Reworking a nanobody against a DUF503 domain-containing protein

The target is a DUF503 domain-containing protein from Bacillota, and the binder is a nanobody. Structures and outcomes here are all computed rather than measured, so none of the effects described may hold for real binding.

Target sequence: MFAGICRLGLILPEGNSLKEKRNIVKSIIERLRHRFNISIAEVERHDALRRAGIGFAVVSNEKSHLEKLIHSVVNHIELDGRVEIEFIEQEIL
Starting nanobody sequence: QVQLQESGGGLVQPGGSLRLSCAASGSIEDFMFVGWYRQPPGKQREWVATINKRMPDRYADSVKGRFAISRDNAKNTVYLQMNDLKPEDTAVYYCNAFGGARLSWGQGTQVTVSS

Residues are numbered sequentially along each chain shown. The starting nanobody sits across two kinds of surface on the target: a helix running from Glu67 to Glu78, and strands that include Arg51 and the stretch from Glu84 to Gln90. In CDR3, binder Phe98 lies among target Ile70, His71, Val74, Ile88 and Gln90, while binder Arg102 pairs with target Glu67. In CDR1, binder Phe33 packs on target Glu78, Ile85 and Ile88. In CDR2, binder Arg54 and Arg58 form salt bridges with target Glu78 and Glu84, though Arg58 also lies near target Arg50, a like charge. Framework residues Tyr37 and Trp47 cover target Phe87 and its neighbors, and Asp61 pairs with target Arg51.

Each mutant is compared with the parent, meaning the best design so far. A mutant predicted to bind better becomes the new parent.

1. Problem: In CDR3, binder Arg102 packs on target Glu67 and forms a salt bridge with it. Would p.Arg102Lys help or hurt the interaction with the target?
Solution: Neither, really; predicted binding is about the same, and the parent stays. Lys102 keeps the positive charge but holds no steady contact with the target. The Glu67 salt bridge therefore seems to add little in this setting.

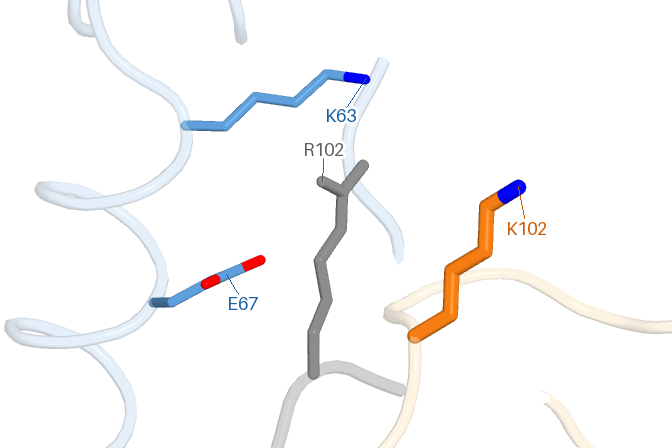
Close-up of p.Arg102Lys near target Lys63 and Glu67, with the old side chain in gray, the new one in orange and the target's residues in blue. Each close-up shows one of several predicted models, with close polar atoms joined by dashes; a bond that most other predictions lack is treated as absent in the text.

2. Problem: In CDR1, binder Phe33 packs on target Glu78, Ile85 and Ile88. With p.Phe33Arg, is binding to the target tightened or loosened?
Solution: Loosened, by the model's estimate, and the parent stays. The mutant has no reliably predicted pose, so its contacts can't be read. A likely reason is that a charged side chain is a poor replacement for an aromatic ring resting against two isoleucines.

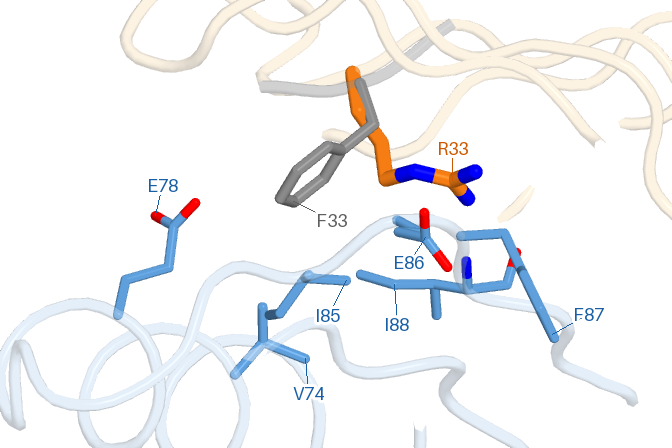
Close-up of p.Phe33Arg, laid onto the earlier design's pose, with target Val74, Glu78, Ile85, Glu86, Phe87 and Ile88.

3. Problem: Binder Ala101, in CDR3, has no steady contact with the target. Claim: the p.Ala101Gly mutant is a better binder than the parent. Agree or disagree?
Solution: Agree; it is predicted to bind better, and it becomes the new parent. The whole pose shifts. Gly101 itself only grazes target His71, but the Trp47 side chain now hydrogen-bonds to the backbone of target Glu86, and Leu103 packs on target Ile88. In exchange, Tyr37 leaves target Glu89 and Asp61 loses its salt bridge with target Arg51. Glycine is smaller and more flexible, which may let the loop settle differently.

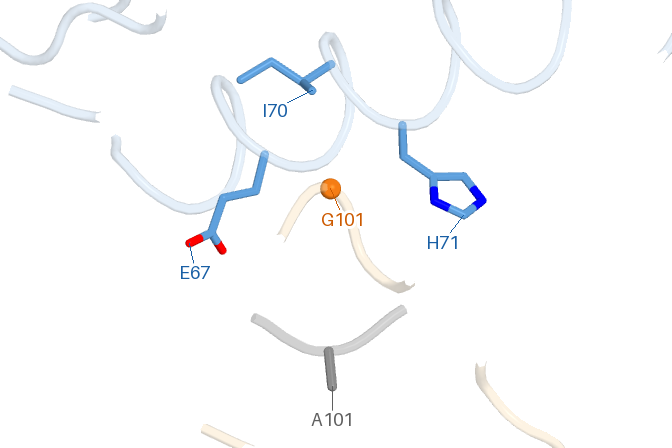
Close-up of p.Ala101Gly, with the old binder laid onto the new pose, near target Glu67, Ile70 and His71.

4. Problem: In the shifted pose of this parent, binder Arg58 in CDR2 holds no steady contact with the target. Which better describes the p.Arg58Phe mutant: a stronger binder than the parent, or a weaker one?
Solution: A weaker one, according to the prediction, so the parent stays. Phe58 does gain a contact, packing on target Glu84. That is probably a poor match, since an uncharged ring cannot pair with the glutamate's charge.

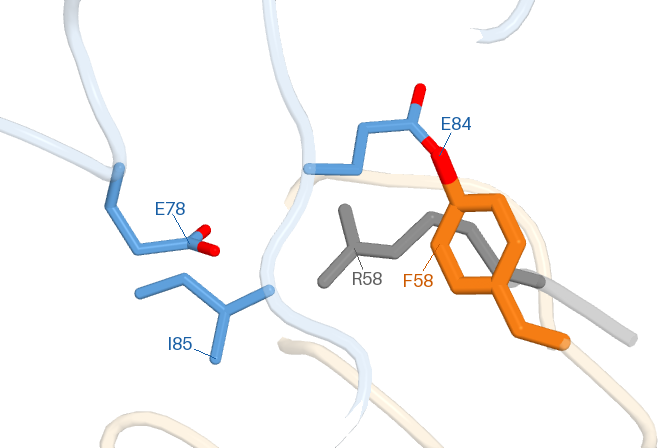
Close-up of p.Arg58Phe with target Glu78, Glu84 and Ile85.

5. Problem: The same Arg58, still without a steady contact, is now replaced by an acid. Should I prioritize p.Arg58Glu when choosing which binders to make?
Solution: No, deprioritize it; predicted binding falls by a large margin, and the parent stays. No dependable pose emerges. The likely reason is repulsion, because this part of the target already carries acidic Glu84 and Glu86.

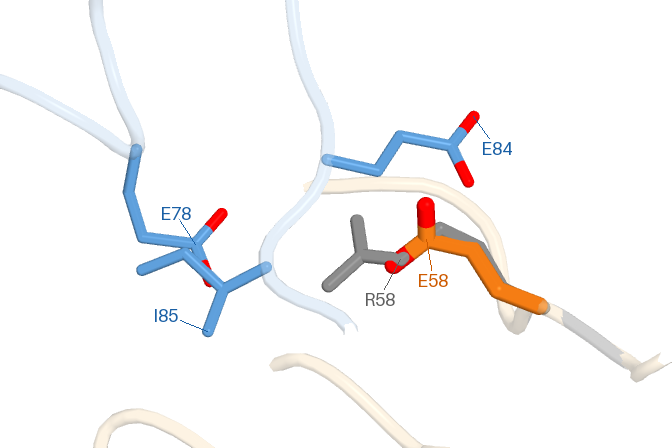
Close-up of p.Arg58Glu, laid onto the earlier design's pose, with target Glu78, Glu84 and Ile85.

6. Problem: Binder Gly101 in CDR3 just grazes target His71. Would p.Gly101Leu help or hurt the interaction with the target?
Solution: Hurt, the model predicts, and the parent stays. Leu101 makes no more of His71 than glycine does. Elsewhere, Tyr37 regains target Glu89, but Leu103 loses its packing on target Ile88. The added bulk seems to cost the loop something without earning a firm contact.

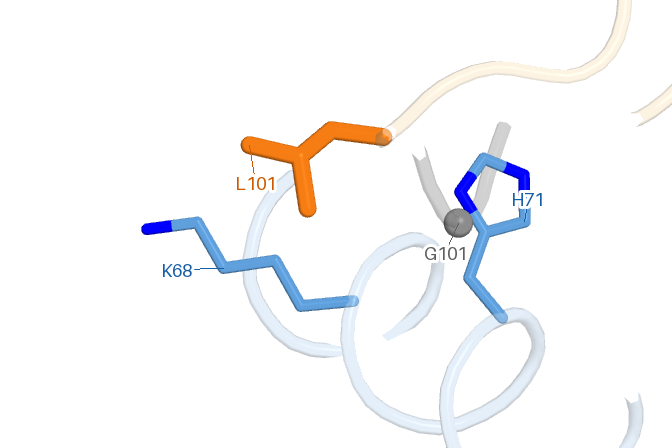
Close-up of p.Gly101Leu, with the old binder laid onto the new pose, near target Lys68 and His71.

7. Problem: Next door in CDR3, binder Gly100 has no steady contact with the target. With p.Gly100Val, is binding to the target tightened or loosened?
Solution: Loosened, by the look of the prediction; the parent stays. Val100 touches nothing steadily either, yet the pose shifts. Tyr37 packs on target Glu89, Asp61 pairs with target Arg51 and Phe98 reaches target Gln90, while Trp47 loses its hydrogen bond to the Glu86 backbone and Leu103 leaves Ile88. Valine is bulkier and less flexible than glycine, which may disturb the loop.

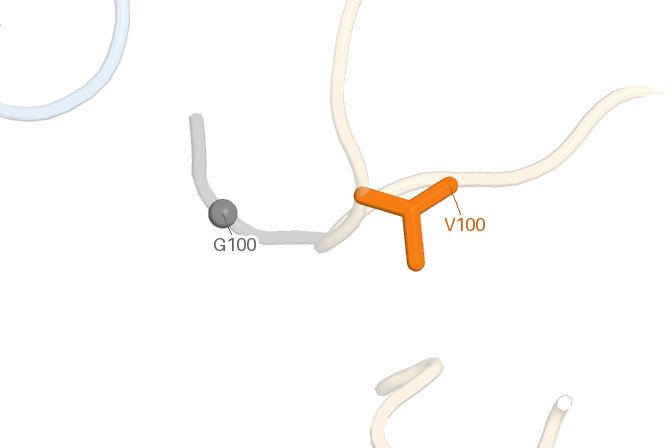
Close-up of p.Gly100Val, with the old binder laid onto the new pose and no target residue close enough to be drawn.

8. Problem: In this parent, binder Phe98 of CDR3 packs on target His71 and Val74. Claim: the p.Phe98Leu mutant is a better binder than the parent. Agree or disagree?
Solution: Disagree; it is predicted to bind worse, and the parent stays. Leu98 packs on target Val74 and Ile88 but gives up His71. The pose shifts, with Tyr37 gaining target Glu89, Trp47 losing its hydrogen bond to the Glu86 backbone and Leu103 losing Ile88. Leucine is still greasy, so the missing size and aromatic ring are the likelier problem.

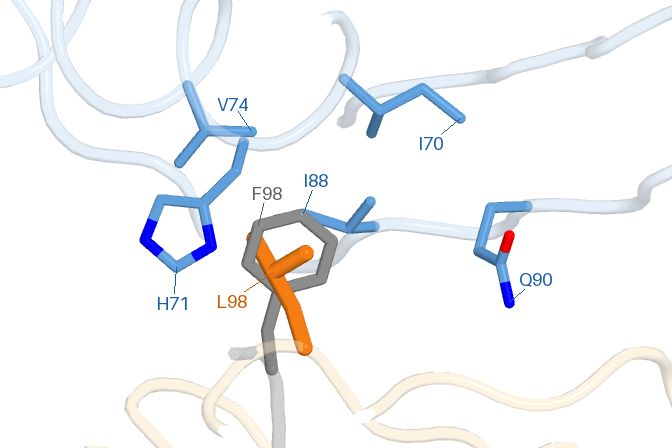
Close-up of p.Phe98Leu with target Ile70, His71, Val74, Ile88 and Gln90.

9. Problem: Phe98, packed on target His71 and Val74, is next swapped for an acid. Which better describes the p.Phe98Glu mutant: a stronger binder than the parent, or a weaker one?
Solution: A weaker one, and by a large predicted margin; the parent stays. The model finds no trustworthy pose. A negative charge is probably badly placed in a patch lined by Ile70, Val74 and Ile88.

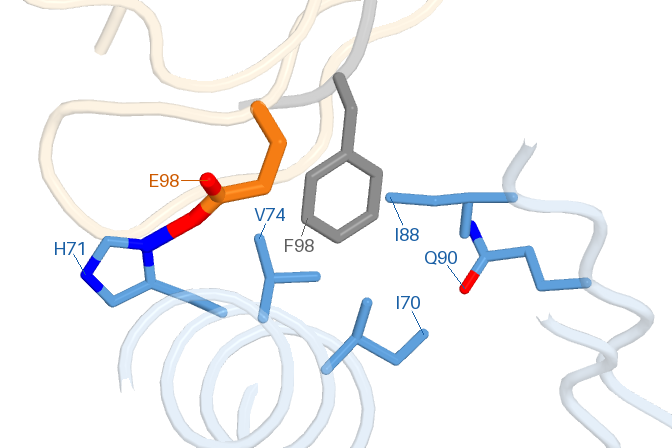
Close-up of p.Phe98Glu with target Ile70, His71, Val74, Ile88 and Gln90.

10. Problem: Binder Gly99, also in CDR3, has no steady contact with the target. Should I prioritize p.Gly99His when choosing which binders to make?
Solution: No, deprioritize it; predicted binding falls, and the parent stays. His99 only skims target His71, while the pose moves around it. The Tyr37 side chain hydrogen-bonds to the Ile85 backbone and packs on Glu86 instead of Phe87, and Trp47 trades its contacts with Glu86 for packing on Glu84. The larger side chain may push the framework contacts out of place.

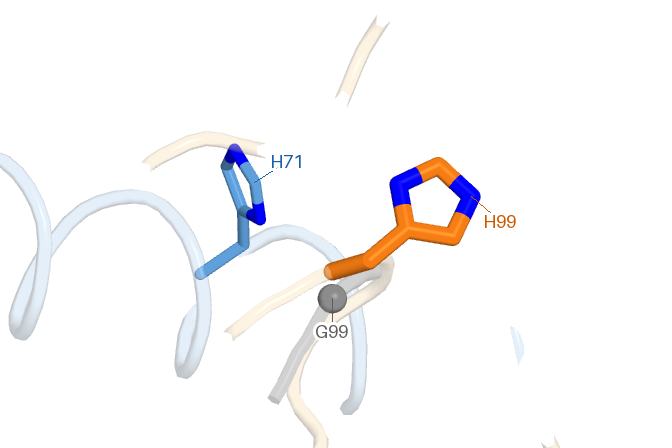
Close-up of p.Gly99His with target His71.

11. Problem: Gly100, which touches nothing steadily, is tried with another branched side chain. Would p.Gly100Ile help or hurt the interaction with the target?
Solution: Hurt, in the model's view, and the parent stays. Ile100 finds no steady contact, and the pose shifts just as it does with valine: contacts to target Glu89, Arg51 and Gln90 appear, while those of Trp47 with the Glu86 backbone and Leu103 with Ile88 vanish. Bulk at this position again looks like the likely cause.

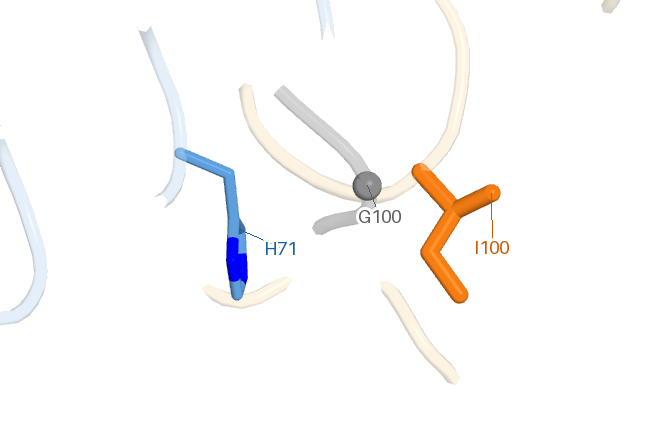
Close-up of p.Gly100Ile with target His71.

12. Problem: Binder Leu103, at the end of CDR3, packs on target Ile88. With p.Leu103Gln, is binding to the target tightened or loosened?
Solution: Tightened, the prediction suggests, and this mutant becomes the new parent. The Gln103 side chain hydrogen-bonds to the backbone of target Ile88 and Gln90 and packs on Gln90, while its own backbone also bonds to Gln90. Tyr37 regains target Glu89, and Asp61 regains Arg51. The likely gain is polarity: glutamine can hydrogen-bond to a strand's backbone, and leucine's side chain cannot.

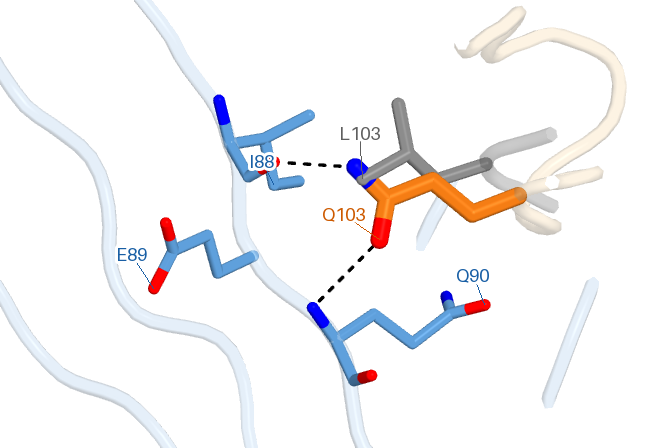
Close-up of p.Leu103Gln with target Ile88, Glu89 and Gln90.

13. Problem: In the new parent, binder Arg58 is engaged again, packing on target Ile11 and Glu86 and forming a salt bridge with Glu84. Claim: the p.Arg58Phe mutant is a better binder than the parent. Agree or disagree?
Solution: Disagree; it is predicted to bind far worse, and the parent stays. The pose can no longer be placed with confidence. Phenylalanine cannot replace the lost salt bridge, which probably matters beside two glutamates.

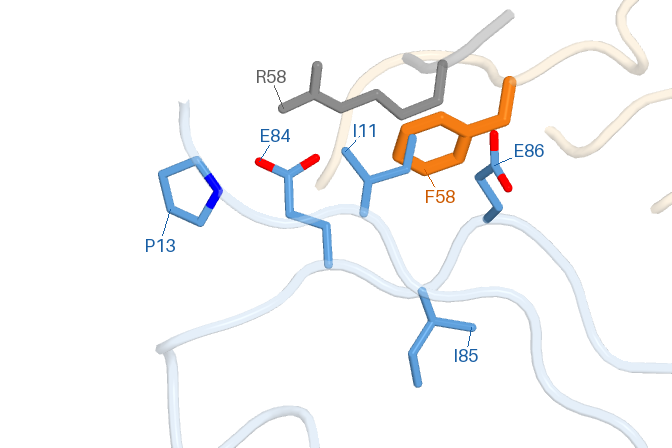
Close-up of p.Arg58Phe with target Ile11, Pro13, Glu84, Ile85 and Glu86.

14. Problem: Binder Gly101 now makes a hydrogen bond from its backbone to target Gln90. Which better describes the p.Gly101Tyr mutant: a stronger binder than the parent, or a weaker one?
Solution: A weaker one, with a large predicted drop, so the parent stays. Tyr101 packs on target Glu67, Lys68 and His71, Phe98 gains His71, and Arg45 forms a salt bridge with Glu89. Yet the backbone bonds from residues 101 and 103 to Gln90 are both gone. The bulky ring may cost the loop more than its new contacts return.

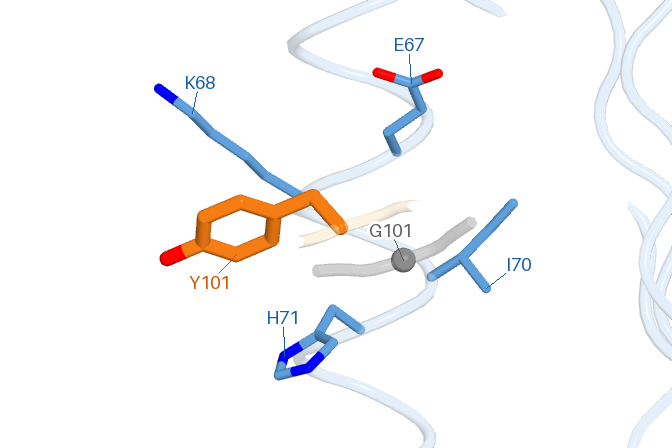
Close-up of p.Gly101Tyr with target Glu67, Lys68, Ile70 and His71.

15. Problem: Gly101, with its backbone bond to target Gln90, is tested once more. Should I prioritize p.Gly101Ile when choosing which binders to make?
Solution: No, deprioritize it; predicted binding falls steeply, and the parent stays. Ile101 has no steady contact. Phe98 gains target His71 and Gln90, but Gln103 loses both its side-chain bond to the Ile88 backbone and its backbone bond to Gln90. A bulky, stiffer residue here probably disturbs the loop.

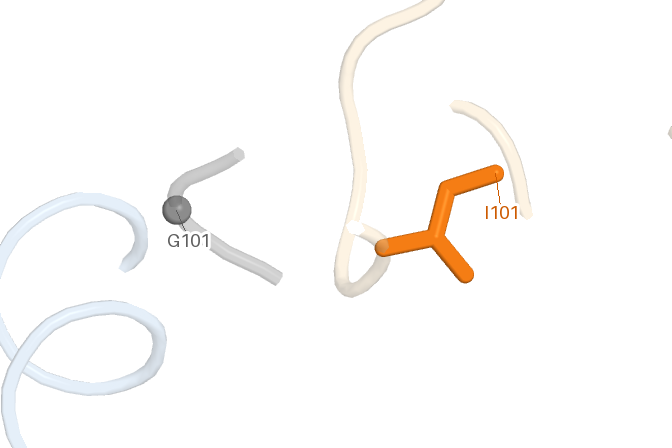
Close-up of p.Gly101Ile, with the old binder laid onto the new pose and no target residue close enough to be drawn.

16. Problem: In the current parent, binder Phe98 packs on target Ile70, Val74 and Ile88. Would p.Phe98Trp help or hurt the interaction with the target?
Solution: Help, as modelled, and this mutant becomes the parent. Trp98 packs on target His71, Val74 and Ile88 and adds a hydrogen bond to Gln90. Arg45 pairs with Glu89, Thr50 packs on Glu86, and the Tyr59 backbone bonds to Arg51; Met32 leaves Val74, and Gln103 loses its backbone bond to Gln90. Tryptophan likely suits the site because it is large and aromatic, yet can also hydrogen-bond.

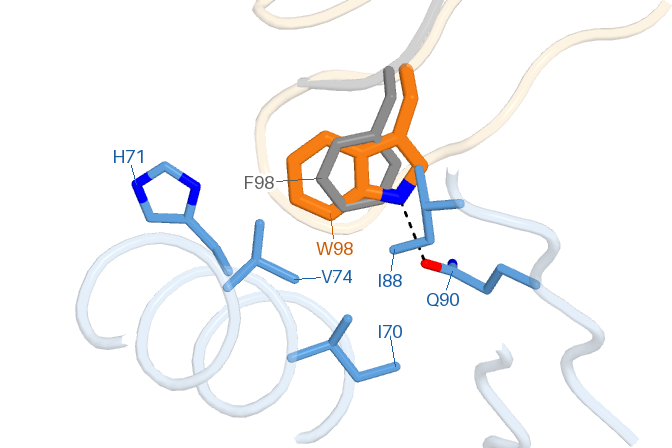
Close-up of p.Phe98Trp with target Ile70, His71, Val74, Ile88 and Gln90.

The best design overall is p.Phe98Trp + p.Ala101Gly + p.Leu103Gln, predicted to bind far better than the starting nanobody.

Final nanobody sequence: QVQLQESGGGLVQPGGSLRLSCAASGSIEDFMFVGWYRQPPGKQREWVATINKRMPDRYADSVKGRFAISRDNAKNTVYLQMNDLKPEDTAVYYCNAWGGGRQSWGQGTQVTVSS

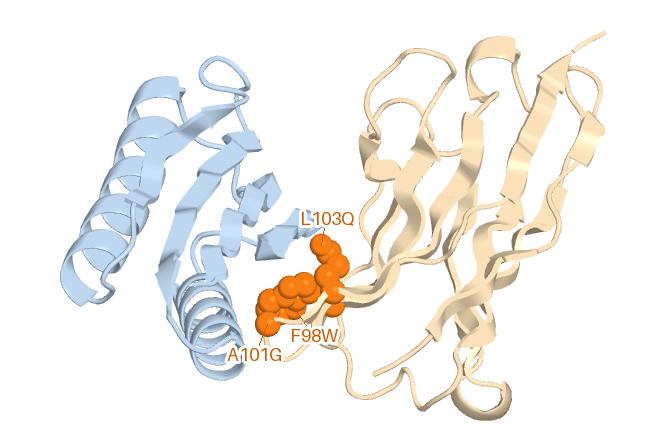
The whole final complex, with the target in pale blue, the binder in pale orange and the side chains that differ from the start shown as orange spheres.

What this target wants from a binder

The predictions favor a large aromatic side chain at binder position 98, set against target His71, Val74 and Ile88. Tryptophan ranks above phenylalanine, leucine falls short, and glutamate fares very badly. Position 33 also favors an aromatic over arginine. At position 103, glutamine is preferred to leucine, probably because it can bond to the target's strand backbone at Ile88 and Gln90.

Position 58 calls for a positive charge facing target Glu84 and Glu86. Phenylalanine and glutamate both lose there, and phenylalanine loses more heavily once the arginine is engaged. Position 102 is more forgiving: lysine does about as well as arginine, though it was tried only in the starting design.

Residues 99 to 101 are best left as glycines. Every larger side chain tried there is predicted to weaken binding, even when it adds contacts, so a new contact alone is not proof of a better binder. The poses often shift as a whole, which leaves the exact cause of each change uncertain. The main things to avoid are acids near the target's glutamates, charges in the greasy patch, and bulk in the glycine stretch.